A binder for this site on the manganese transport regulator of Bacillota has to satisfy several kinds of chemistry at once. The largely helical surface mixes glutamates, which are costly to strip of water without a partner, with glutamines, basic residues and scattered hydrophobic side chains. The starting design is a 70-residue minibinder that lays its first helix along this surface.

Target sequence: MSPSLEDYLEAVLEIADEGGARTTDVAERLGVSKASVNQAMGILADHGLVERERYGPVFLTENGMALAQAVQRRHQTIKAFLMTVLGVDEEVAEKDACQIEHVISKDTMNRIIEYMERRQGE

Starting binder: SLPERRRRIAVNRAQHLALQRMKLAVLLGDEARVDAYFNAVDAKYPDGPGMDEFRRDYDRLKAQLERARQ

This is the structural model for those sequences.
């Protein structure tokens, strides 16, 4: 499956330190072309989620950070479920968490999240 | 200013990523990783925005880990 805009935003969160995220690093992380990254960054910028100077690194805005955090929390909750409840190896769980987010119903996702929040004392 | 906002976001990012990794490490019973993830952020941004709350989050996770071992 090709990456969603949320996948691009999460990748920027994972990569962007004080110097921002380079499009080459995002492309490598997501397994897509630099052209695809530039297109996705344009859409994210139009929504006020990222910013960049032309050909420069990509930075999260405050709104982009908030949304990226929510997406990443959901991803990590699913990964933790796969690893700690089902015993899936971490590398496999990382890839499977990404796939699961795209294909299961919102209700199923919410039930996983609720289960893990109770387990983590949240 | 733009540099100040970008630094604040970068500190928040580091705290967020570390907390997610620490939460998983707590569930796995891996105290050394909990400490390592915390220390990396605390050393890099000791006076960064939100560090008081980040330190309280760490204390809570350490207490959770200790309870699970008993």

All structures and binding effects here are computed rather than measured, and may be mistaken. Each step makes one change to the reference, meaning the best design so far, and only an improvement replaces it.

## Step 1: D42E

Per the model, binding after D42E moves upward relative to the starting design. Neither side chain at this position in the binder's second helix touches the target steadily. Binder Gln20 newly rests against target Gln76, but the contacts offer no direct explanation. Glu42 is carried forward.

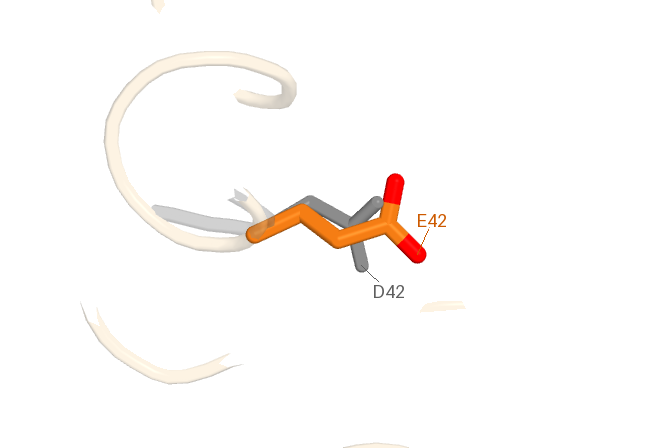
D42E, with the old side chain gray and the new one orange; target residues, blue in close-ups, are too distant to appear. Here and below, any dashes link polar atoms that lie close in one sampled model; only those that persist from model to model count as bonds in the text.

## Step 2: A43S

The predicted interaction between the target and the A43S variant is essentially unaffected. Position 43 stays off the interface. Elsewhere, binder Arg21 gains a salt bridge to target Glu14, while binder Asn12 and Gln20 let go of target Gln69 and Gln76, respectively. The reference keeps Ala43.

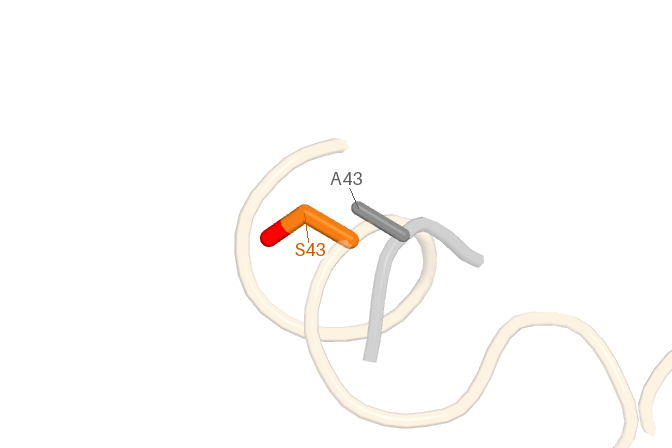
A43S, with no target residue near enough to draw.

## Step 3: K23Y

For K23Y, the prediction is weaker binding than the reference. Lys23, on the binder's first helix, forms a salt bridge with target Glu122 that neutral tyrosine cannot make. That loss may matter, although the variant cannot be placed reliably enough to tell.

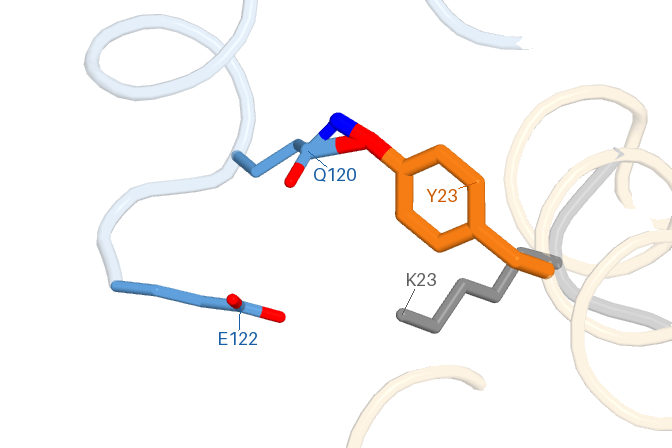
K23Y beside target Gln120 and Glu122.

## Step 4: H16Q

Grafting H16Q onto the reference greatly loosens its modelled grip. Binder His16, midway along the first helix, lies against target Gln69 and hydrogen-bonds to Gln72. Glutamine can also hydrogen-bond, which suggests that the missing ring is the problem, but the variant's binding geometry is uncertain.

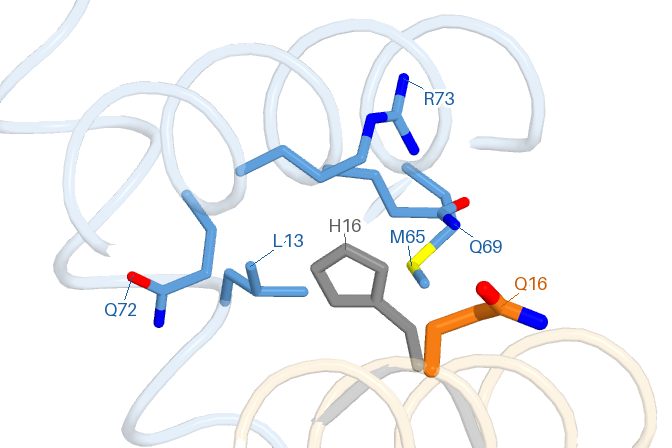
H16Q among target Gln69, Gln72 and Arg73.

## Step 5: I9L

With I9L, computed binding moves upward from the reference. In the first helix, Ile9 touches target Leu60, Thr61, Glu62 and Met65, whereas leucine touches only Glu62 and Met65. Binder Arg6 also loses a salt bridge to target Glu53, so added contact cannot explain the gain. Leucine, unbranched at its beta carbon, may simply suit the helix better. Leu9 is kept.

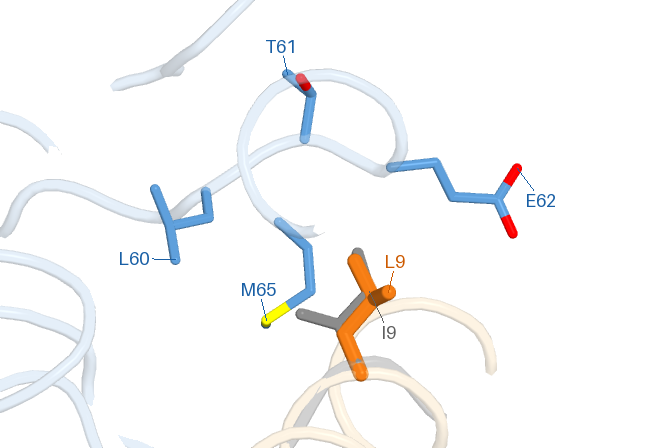
I9L with target Leu60, Thr61, Glu62 and Met65.

## Step 6: R6A

The modelled interaction with the target suffers badly in the R6A variant. Near the binder's N-terminus, Arg6 pairs with target Glu51 and leans on Phe59. Alanine has neither the charge nor the reach for this, a likely reason for the loss, and no dependable bound arrangement emerges.

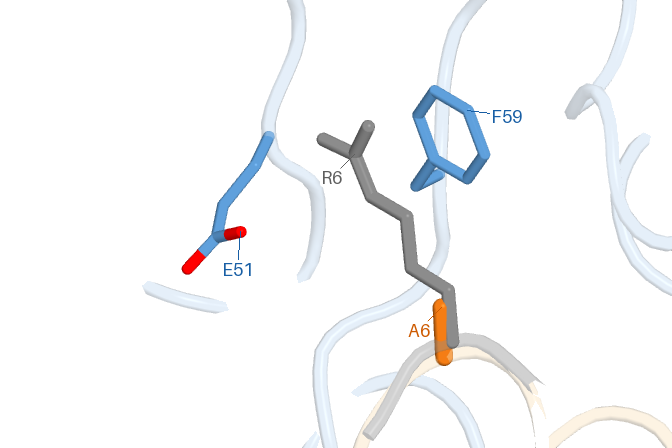
R6A next to target Glu51 and Phe59.

## Step 7: L27H

For L27H, the computed verdict is much weaker binding. Leu27, toward the far end of the binder's first helix, sits against target Thr84 and Gln120. Histidine's placement is unresolved, but a rigid polar ring may substitute poorly for aliphatic packing.

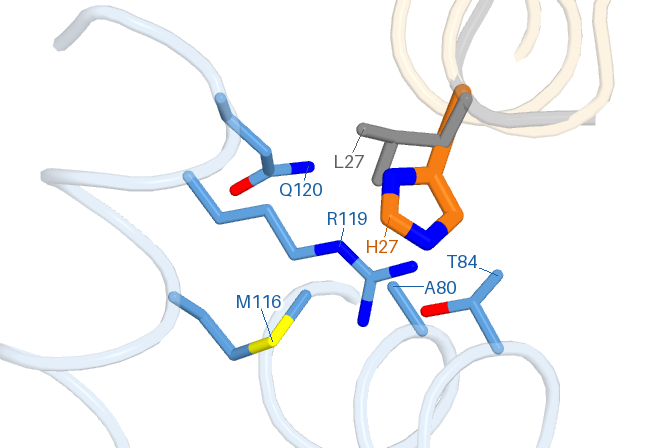
L27H laid onto the reference's pose, near target Thr84, Met116 and Gln120.

## Step 8: R13E

Putting R13E into the reference is predicted to loosen its grip severely. From the first helix, binder Arg13 hydrogen-bonds to the backbone of target Leu13, Glu14 and Ala16, and nestles against Leu13, Ala16 and Met65. The variant has no trustworthy pose. Glutamate cannot donate hydrogen bonds to backbone carbonyls, and the acidic surroundings probably repel it.

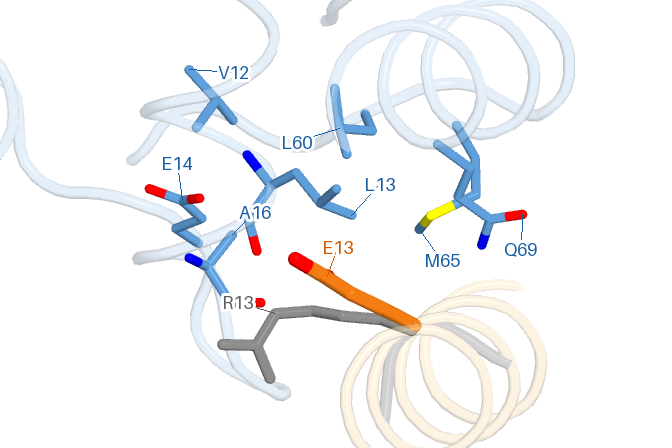
R13E superposed on the reference's pose, with target Leu13, Glu14, Ala16 and Met65.

## Step 9: H16F

Per the model, binding rises after H16F. In the current reference, His16 touches target Gln69 and Arg73 and hydrogen-bonds to Gln72. Phenylalanine gives up that bond but lies against all of these and target Leu13. Together with H16Q, this suggests that ring packing matters more here than polarity. Binder Arg33 also gains a salt bridge to target Glu90, while binder Gln20 leaves target Arg73. Phe16 joins the reference.

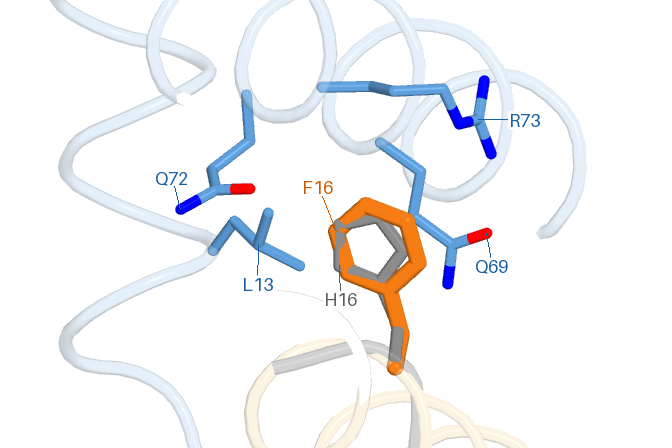
H16F surrounded by target Leu13, Gln69, Gln72 and Arg73.

## Step 10: R56A

The target's computed interaction with the R56A variant is about the same as with the reference. This position in the binder's third helix makes no lasting target contact with either side chain, which fits the indifference. Arg56 stays.

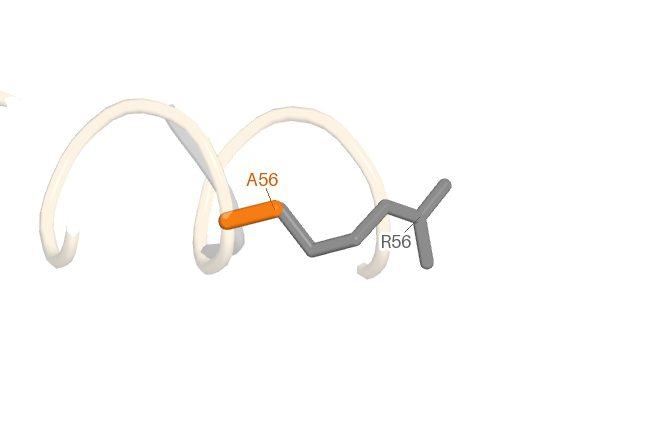
R56A, with no target residue within drawing range.

## Step 11: R7Y

For R7Y, the prediction is improved binding. Arg7, early in the binder's first helix, forms a salt bridge with target Glu18, which tyrosine only grazes. The contacts do not account for the gain, though an exposed salt bridge often contributes little in water. Tyr7 is carried forward.

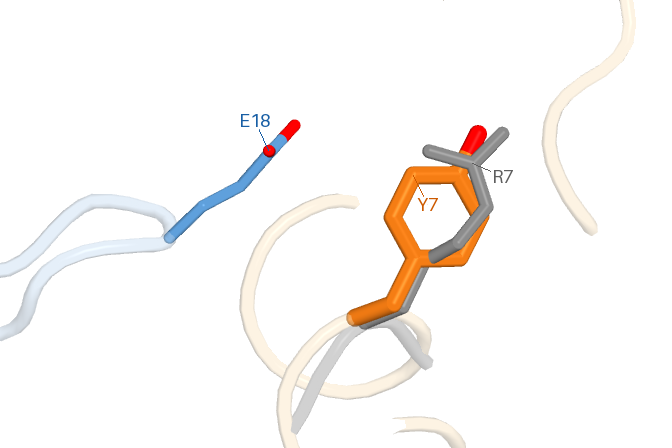
R7Y alongside target Glu18.

## Step 12: R13Q

Grafting R13Q onto the reference sharply loosens its predicted grip. Glutamine retains arginine's packing partners and the backbone hydrogen bonds to target Leu13 and Ala16, and binder Gln20 picks up target Gln72. The bond to target Glu14 and the positive charge are gone, however, and either loss may contribute.

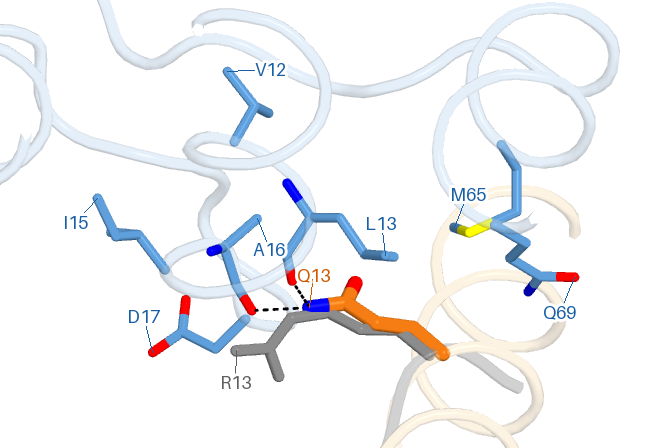
R13Q with target Leu13, Ala16 and Met65.

## Step 13: A10H

Modelled binding moves downward after A10H. Ala10, in the binder's first helix, rests on target Glu18. Histidine keeps that contact, reaches target Asp17 and hydrogen-bonds to the Glu18 backbone, but Tyr45, in a binder loop, loses its own hydrogen bond to Glu18. The added bulk may disturb an arrangement worth more than the new contacts.

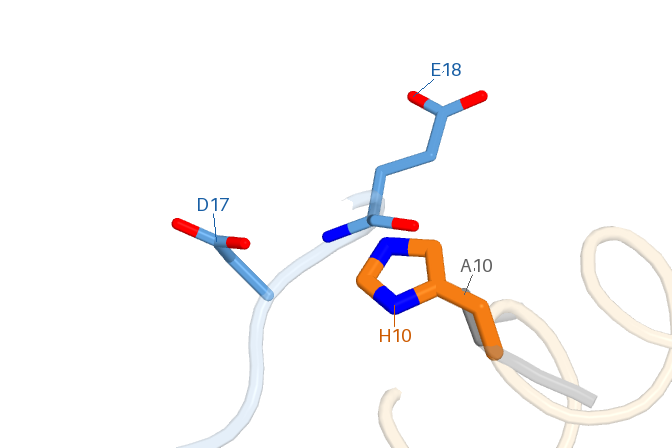
A10H beside target Asp17 and Glu18.

## Step 14: R6W

The predicted interaction between the target and the R6W variant suffers. Tryptophan covers target Glu51 and Phe59 but cannot reproduce arginine's salt bridge to Glu51. The setback is milder than alanine's on an earlier reference, suggesting that both packing and charge count.

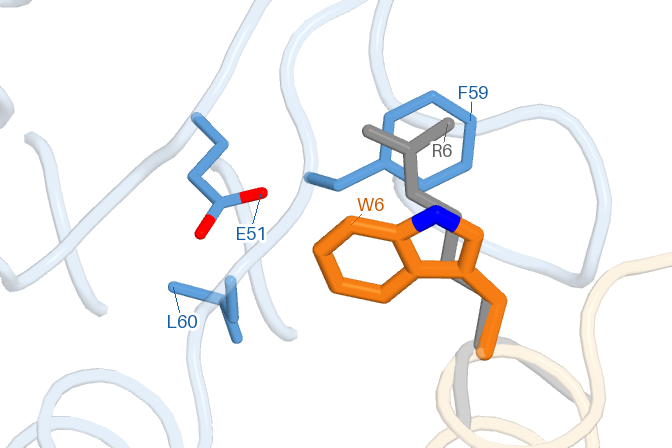
R6W near target Glu51, Phe59 and Leu60.

## Step 15: R13A

For R13A, the model calls binding weaker. Alanine loses all of arginine's backbone hydrogen bonds and touches only target Met65, while binder Leu9 slips off target Glu62. Yet it costs less than glutamine, so lost contacts alone do not set the penalty. Perhaps an imperfectly satisfied polar group is worse here than an empty space.

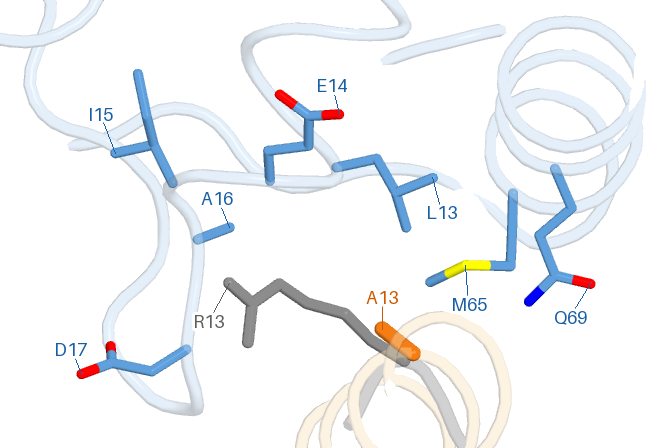
R13A with target Leu13, Glu14, Ala16 and Met65.

## Step 16: F16T

Introducing F16T greatly loosens the reference's computed hold. Of the ring's target partners, Leu13, Gln69, Gln72 and Arg73, threonine reaches only Gln69. Binder Gln20 moves against target Arg73, and binder Leu24 loses target Met83. A short, branched side chain apparently cannot span this patch.

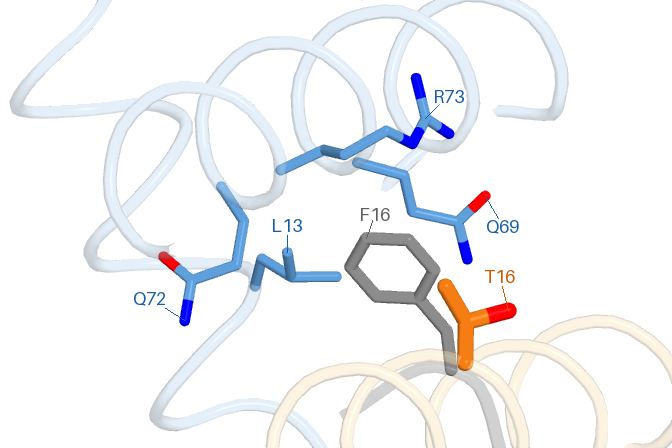
F16T facing target Leu13, Gln69, Gln72 and Arg73.

## Step 17: Y7K

Per the model, binding falls after Y7K. Lysine settles against target Glu18, which tyrosine merely brushes. Meanwhile binder Gln20 gains target Gln72 and binder Leu9 loses target Glu62. With both arginine and lysine trailing tyrosine, positive charge seems to offer no advantage here, despite the nearby acid.

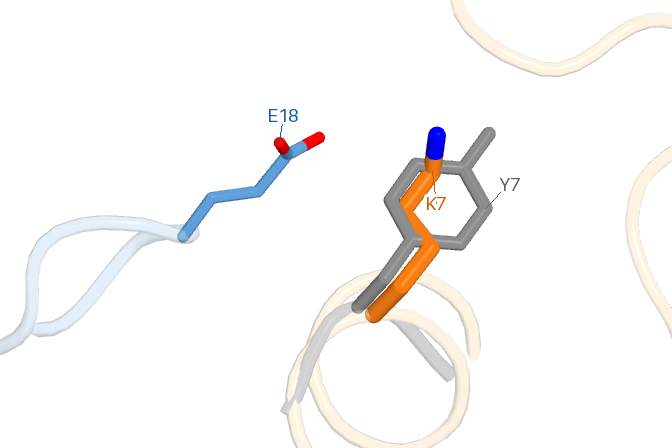
Y7K next to target Glu18.

## Step 18: L27Y

The target's interaction with the L27Y variant is expected to suffer. Binder Leu27 now touches only target Thr84, and tyrosine adds Gln120 without benefit. As with histidine, a polar ring seems to fit less well than leucine.

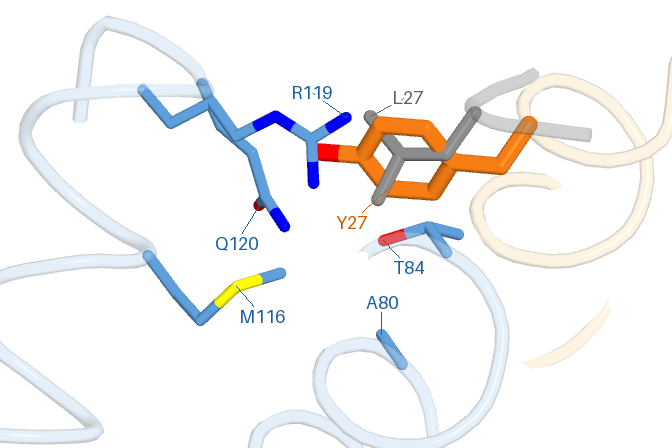
L27Y among target Thr84, Met116, Arg119 and Gln120.

## The resulting design and its interface

The best design is the reference from step 11, which carries D42E, I9L, H16F and R7Y and is predicted to bind far better than the start.

Final binder: SLPERRYRLAVNRAQFLALQRMKLAVLLGDEARVDAYFNAVEAKYPDGPGMDEFRRDYDRLKAQLERARQ

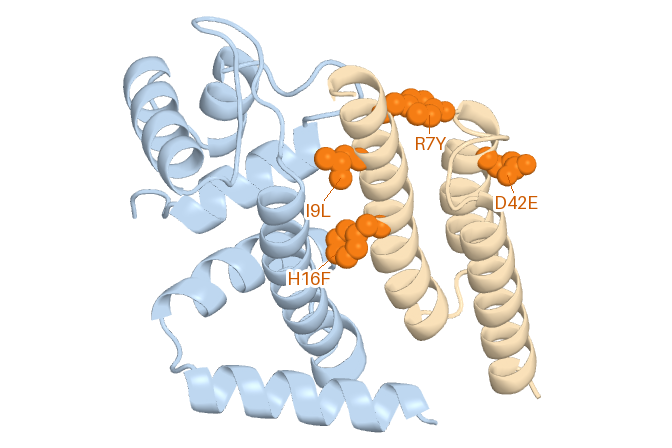
The final complex, with the target pale blue, the binder pale orange and the changed side chains as orange spheres.

The predictions favor a helix that meets the target's acidic region with well-placed arginines. Binder Arg6 supplies charge and packing at target Glu51 and Phe59, and binder Arg13 donates hydrogen bonds to the target backbone. Around them, the binder does best with leucine at 9, a small residue at 10 and a nonpolar aromatic ring at 16, and farther along with aliphatic leucine at 27. Binder Tyr7 and Glu42 are favored for reasons the contacts leave open.

Salt bridges from binder Arg5, Arg8, Arg21 and Arg33 and packing by Leu17, Leu24 and Leu28 also line the modelled interface, though no step tests them. The predictions argue against replacing binder Arg6 or Arg13, removing the ring at 16, or putting polar rings at 10, 23 or 27, even where the larger side chain touches more of the target.